Designing a minibinder against an Erwiniaceae AAA family ATPase

How can one small protein cover a surface that mixes greasy side chains with charged ones? This site on an AAA family ATPase from Erwiniaceae presents tryptophans, phenylalanines and leucines alongside several arginines. Burying the nonpolar groups is generally favorable, but burying a charge is costly unless it finds a partner.

The target sequence is: MNSSPHSIKRVVITGNSPGSGKTYMALHLHQKTGLPLFHLDRIFWQSNWQSVTENEFLQRQSEIINNSSWIIEGGYIGSLRQRALQADLVIVVLAGKWKSLWRVVARRAKNGGVRKDLPEGCPDKIDMEFLRFILATHSGRLARIKDQLEDISAPVYYIKSKRELECLIQNLELS

The starting binder, 80 residues long, is: DEEDKEAGRLLIRYLLAALKPGGFTSSSSQARAYGYDPDDKPVFNEEKYKEQLKEFLERMHKDGVVTDKEYKKYLAKINQ

The binder's first helix lies against target residues including Trp102, Val105 and Met128, and its second helix meets the target's Trp98 and Leu135. The long loop between them runs over the target's Phe130 and Phe133 and reaches its Arg141 and Arg144. All structures and outcomes here come from computation, and none from experiment.

What does F24Q do in the binder's loop? Predicted binding is about the same. Phe24 rests against the target's Arg132, Phe133 and Ala136, whereas glutamine meets its Met128. A new salt bridge from binder Asp40 to target Arg144 may offset the lost aromatic packing. The starting design is kept.

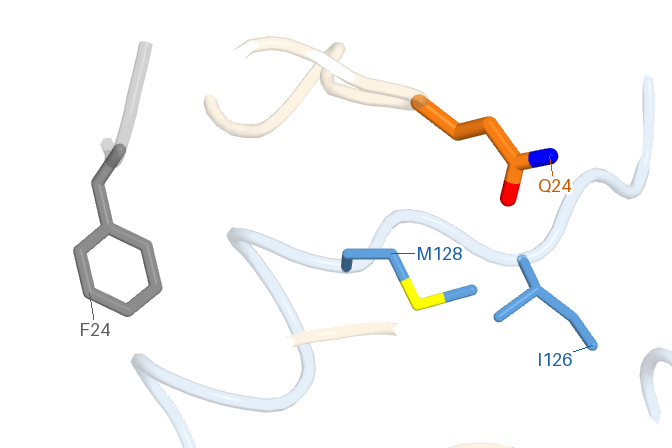
F24Q near target Ile126 and Met128, with the old binder overlaid on the new pose, the old side chain gray, the new one orange and target residues blue. Only one of the repeated predictions is pictured each time, with dashes for its possible hydrogen bonds; the text goes by what most predictions agree on, which may be fewer bonds.

How does L15G+Y34W fare? The pair is predicted to destabilize the complex. Beforehand, binder Leu15 touches target Trp98, and binder Tyr34 touches target Pro18 and Phe130. The variant cannot be placed reliably, so its contacts are unknown. Glycine may loosen the helix, or tryptophan may crowd the loop, and neither swap is kept.

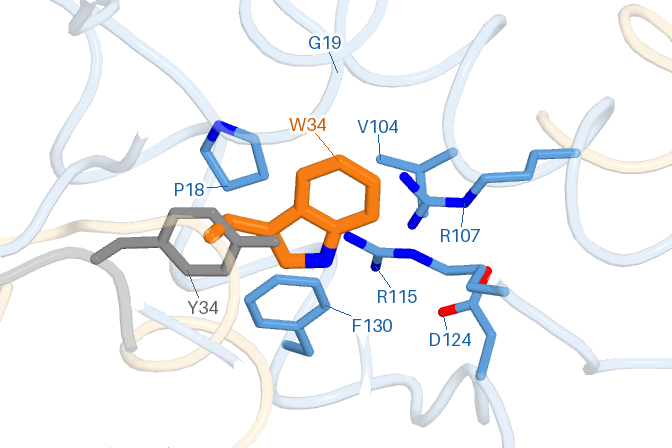
Y34W, overlaid on the earlier design's pose, near target Pro18, Arg115 and Phe130.

What about L15H+S28N? Predicted binding is weaker, and the variant's position on the target is again uncertain. Binder Ser28 has no lasting contact to lose. Both weakened variants remove binder Leu15, which suggests that its nonpolar contact with target Trp98 matters, though neither tests it alone.

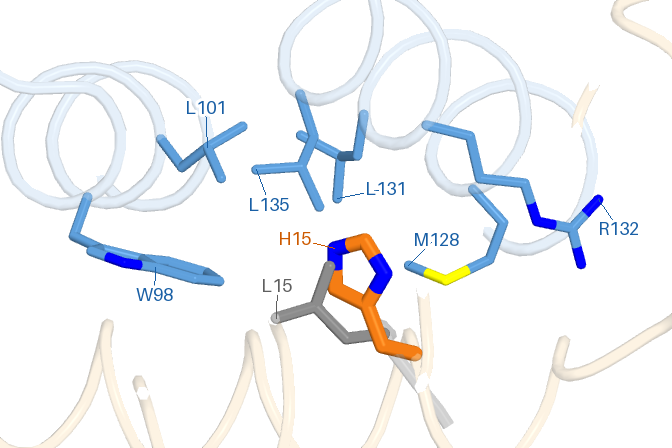
L15H with target residues including Trp98, Leu101 and Leu135.

What follows from A7I in the first helix? This swap is predicted to stabilize the complex. Alanine touches the target's Trp102 and Ala106, and isoleucine keeps both while reaching its Val105, probably filling that nonpolar patch more fully. Salt bridges also form from binder Glu3 to target Lys110 and from binder Asp40 to target Arg144. This becomes the best design so far.

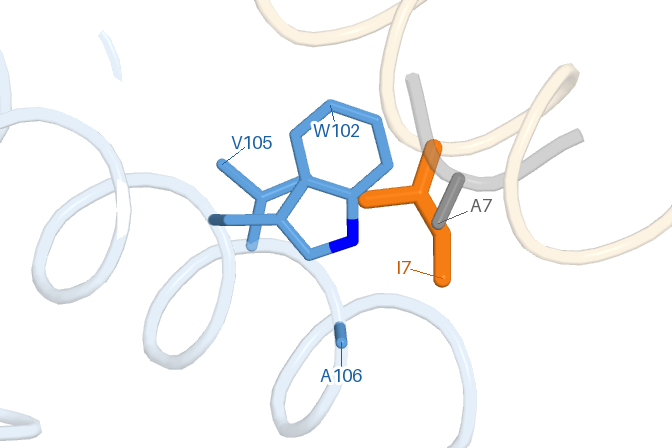
A7I beside target Trp102, Val105 and Ala106.

With Ile7 in the binder, what does L11M+A33Y do? It leaves predicted binding essentially unchanged. Methionine adds target Trp98 to leucine's contacts. Tyrosine keeps alanine's contact with target Phe44, adds the target's Gly75 and Tyr76, and hydrogen bonds to its Asp41. However, the binder shifts, and its Asp37 and Asp40 lose salt bridges to target Arg144. Gains and losses may cancel, and the pair is set aside.

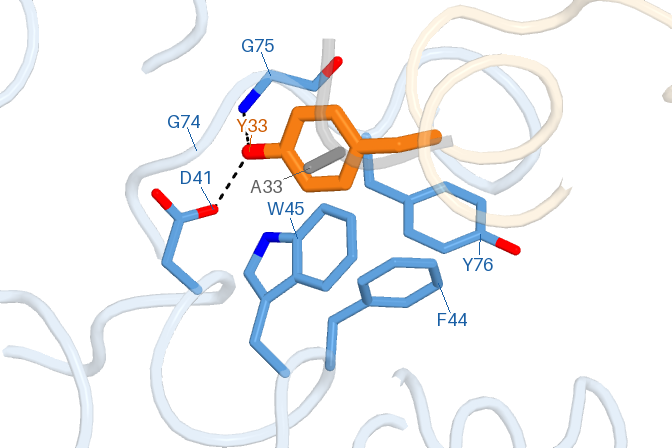
A33Y among target Asp41, Phe44, Gly75 and Tyr76.

How does the loop respond to Y34P+D39S? Predicted binding is stronger, and the binder settles into a new position. Proline trades tyrosine's contacts with target Pro18 and Phe130 for the target's Trp49, Arg115 and Leu118. Where binder Asp39 has no regular partner, serine hydrogen bonds to target Arg144 and the backbone of target Gly78. Proline may stiffen the loop while serine anchors it, but their contributions cannot be separated. Both are carried forward.

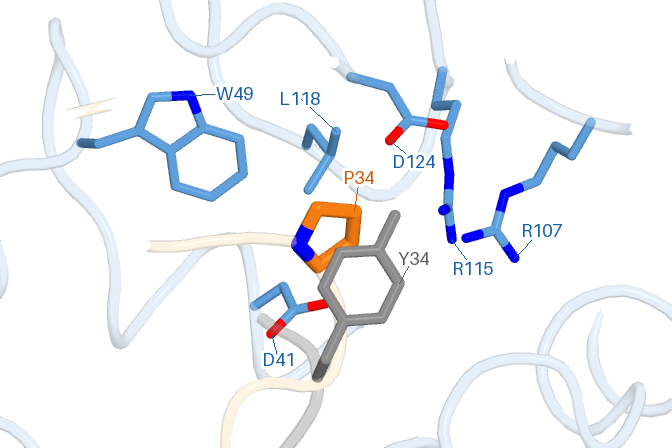
Y34P near target Trp49, Arg115 and Leu118, with the old binder overlaid on the new pose.

What happens with A31I+F44Y? Together they are predicted to stabilize the complex further. Binder Ala31 only grazes target Phe130, while isoleucine lies against the target's Glu129, Phe130 and Phe133, plausibly burying more aromatic surface. At binder position 44, either ring meets target Arg132, Phe133 and Ala136. The variant becomes the best design so far.

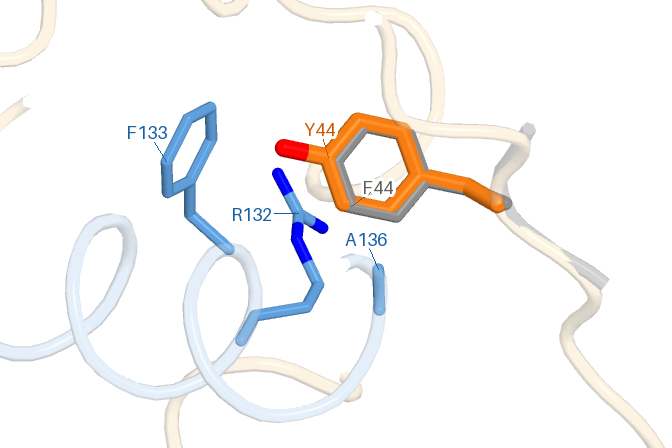
F44Y against target Arg132, Phe133 and Ala136.

What if Y44F reverses one of those swaps? Predicted binding holds steady, and the ring keeps the same neighbors. The hydroxyl therefore seems dispensable, which points to binder Ile31 as the source of the preceding gain. The best design so far retains Tyr44.

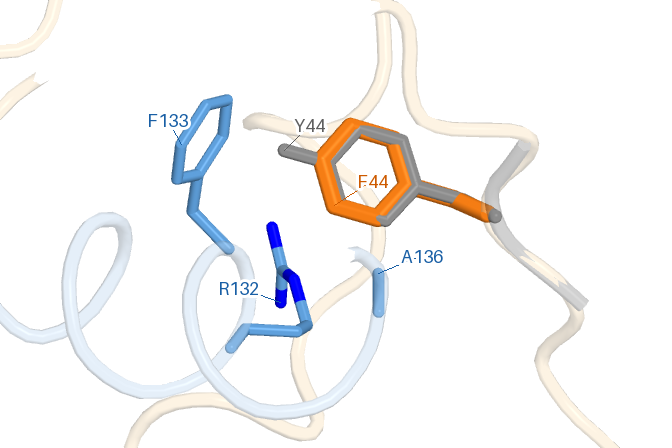
Y44F against target Arg132, Phe133 and Ala136.

What is the effect of S28R+R59A? The predicted stability of the complex hardly moves. Neither serine nor arginine at binder position 28 engages the target consistently, and alanine at 59 gives up only a glancing contact with target Trp98. Elsewhere, binder Pro34 gains target Asp124, while the backbone of binder Ser39 loses a hydrogen bond to target Arg144. Neither swap is adopted.

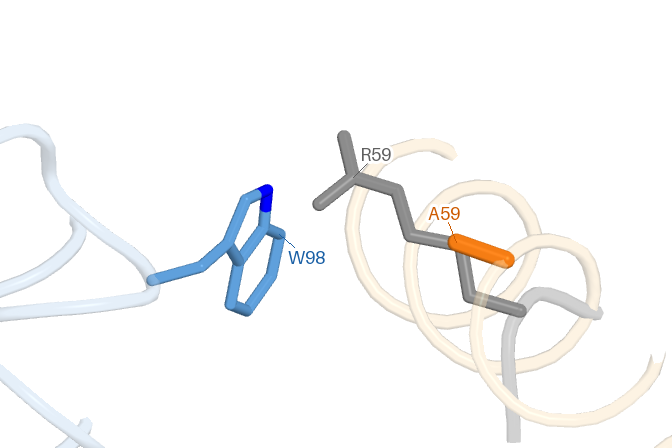
R59A near target Trp98.

And R59S on its own? Predicted binding again matches that of the best design so far. Serine, like alanine, makes no persistent contact, so arginine's light touch on target Trp98 probably contributes little. The binder keeps Arg59.

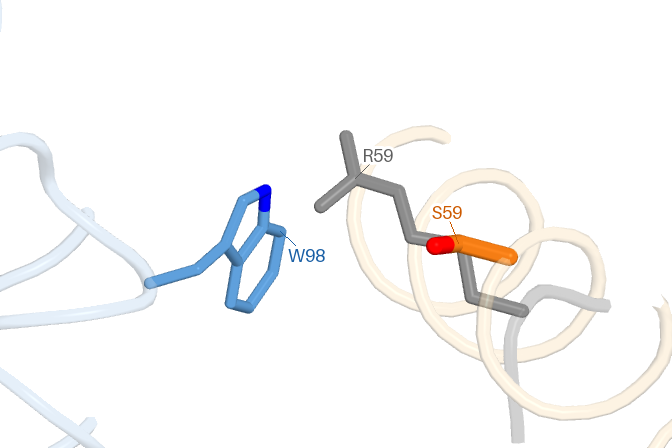
R59S near target Trp98.

How does Q52I play out in the second helix? It is predicted to destabilize the complex and is dropped. Glutamine lies against target Trp98, and isoleucine keeps that contact while adding target Leu135, so the contacts do not explain the loss. A branched, nonpolar side chain may suit this spot less well than a flexible, polar one.

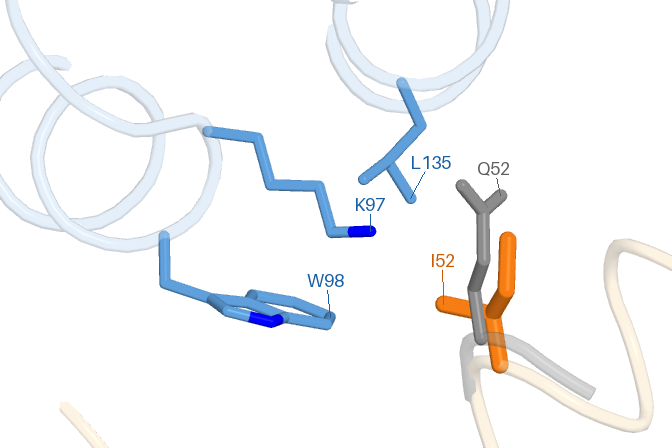
Q52I beside target Lys97, Trp98 and Leu135.

What comes of shortening a side chain with L11V? There is no appreciable change in predicted binding. Leucine spans the target's Leu101, Trp102 and Val105, while valine reaches only Val105. Binder Leu15 picks up target Leu101, which may compensate. Leu11 stays in the binder.

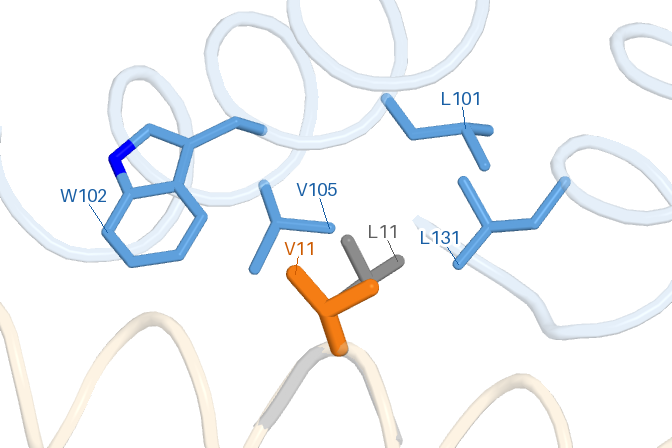
L11V among target Leu101, Trp102, Val105 and Leu131.

What does G8A do in the same helix? Predicted binding is stronger. Alanine, like glycine, only brushes target Trp102, but binder Asp4 gains a backbone hydrogen bond to that tryptophan. Alanine favors helices more than glycine does, so the benefit may come from a steadier helix. The swap joins the best design so far.

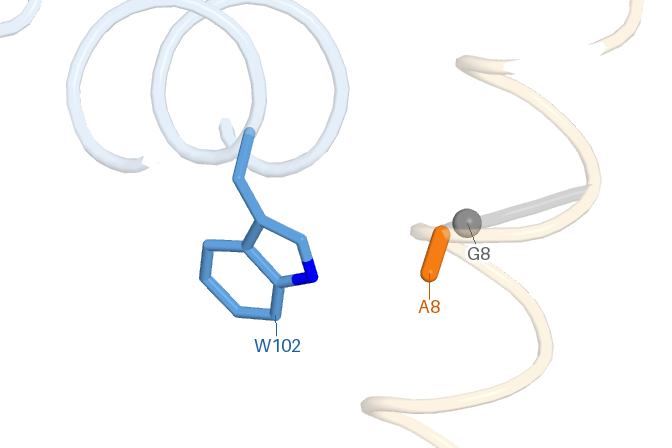
G8A next to target Trp102.

Back in the loop, how does D40E compare? The complex is predicted to be about as stable as before. Both acids form salt bridges with the target's Arg141 and Arg144, so charge appears to matter more than length here. Binder Tyr36 gains target Phe130, but binder Asp37 loses its links to target Arg141 and the backbone of target Tyr76. The binder keeps Asp40.

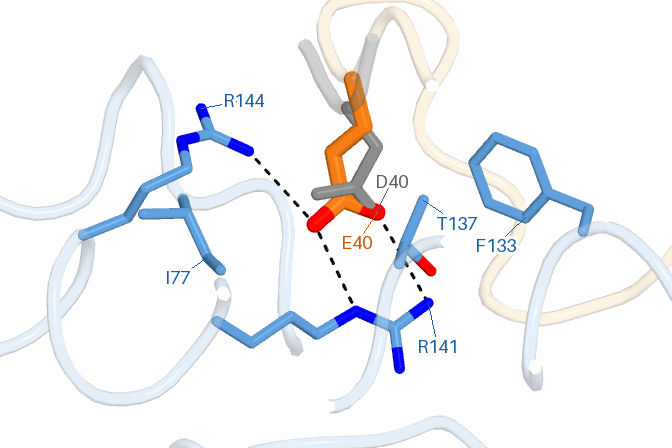
D40E with target Phe133, Thr137, Arg141 and Arg144.

What results from P38R? Predicted binding is weaker. Proline sits against the target's Phe44 and Tyr76. Arginine loses the latter contact, although it hydrogen bonds to target Ser51 and the backbone of target Val52. These bonds may not repay the loss of proline's packing and rigidity, and the swap is not kept.

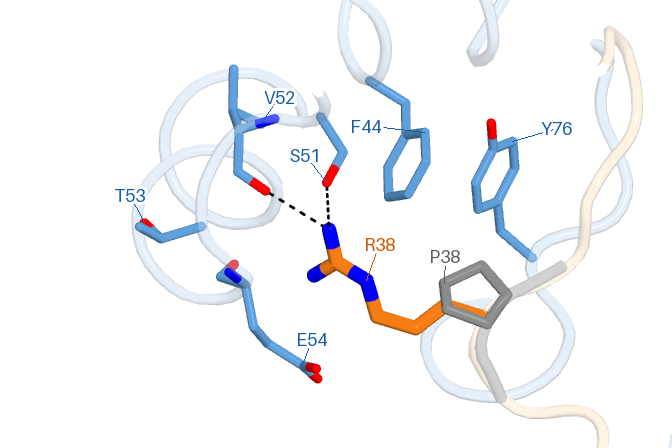
P38R near target Phe44, Ser51, Val52 and Tyr76.

What happens when D37N turns an acid into an amide? The swap is predicted to destabilize the complex severely. Aspartate forms a salt bridge with target Arg141 and hydrogen bonds to the backbone of target Tyr76 and Ile77, whereas asparagine merely rests against that tyrosine. Binder Pro38 also loses target Tyr76, and binder Ser39 loses hydrogen bonds to target Gly78 and Arg144. Since the two side chains are similar in size, the carboxylate probably organizes this stretch of loop. The binder keeps Asp37.

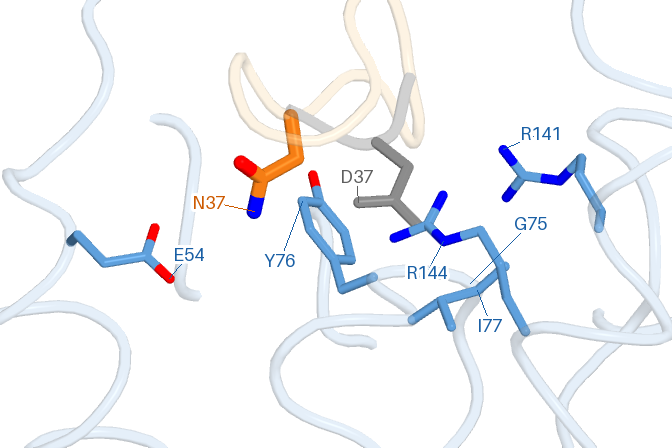
D37N among target Tyr76, Ile77, Arg141 and Arg144.

The best design overall carries A7I+G8A+A31I+Y34P+D39S+F44Y, and its predicted binding is far stronger than that of the starting binder, with a confidently modelled interface.

Its sequence is: DEEDKEIARLLIRYLLAALKPGGFTSSSSQIRAPGYDPSDKPVYNEEKYKEQLKEFLERMHKDGVVTDKEYKKYLAKINQ

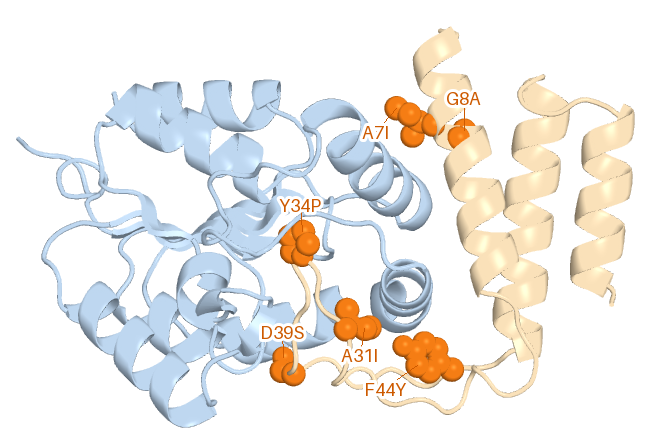
The final complex, with the target pale blue, the binder pale orange and side chains that differ from the start as orange spheres.

What does this target want from a binder? On its nonpolar patches, the predictions favor isoleucine at binder position 7, against target Trp102, Val105 and Ala106, and at position 31, against target Phe130 and Phe133. They also favor helix-forming alanine at binder position 8, and accept phenylalanine or tyrosine at 44 and leucine or valine at 11.

Near the target's Arg141 and Arg144, the predictions favor an acidic, well-shaped binder loop: aspartate at 37, proline at 38, either acid at 40, and proline at 34 together with serine at 39. They argue most strongly against neutralizing binder Asp37, and also against arginine at 38, isoleucine at 52 and, less certainly, replacing binder Leu15 with glycine or histidine.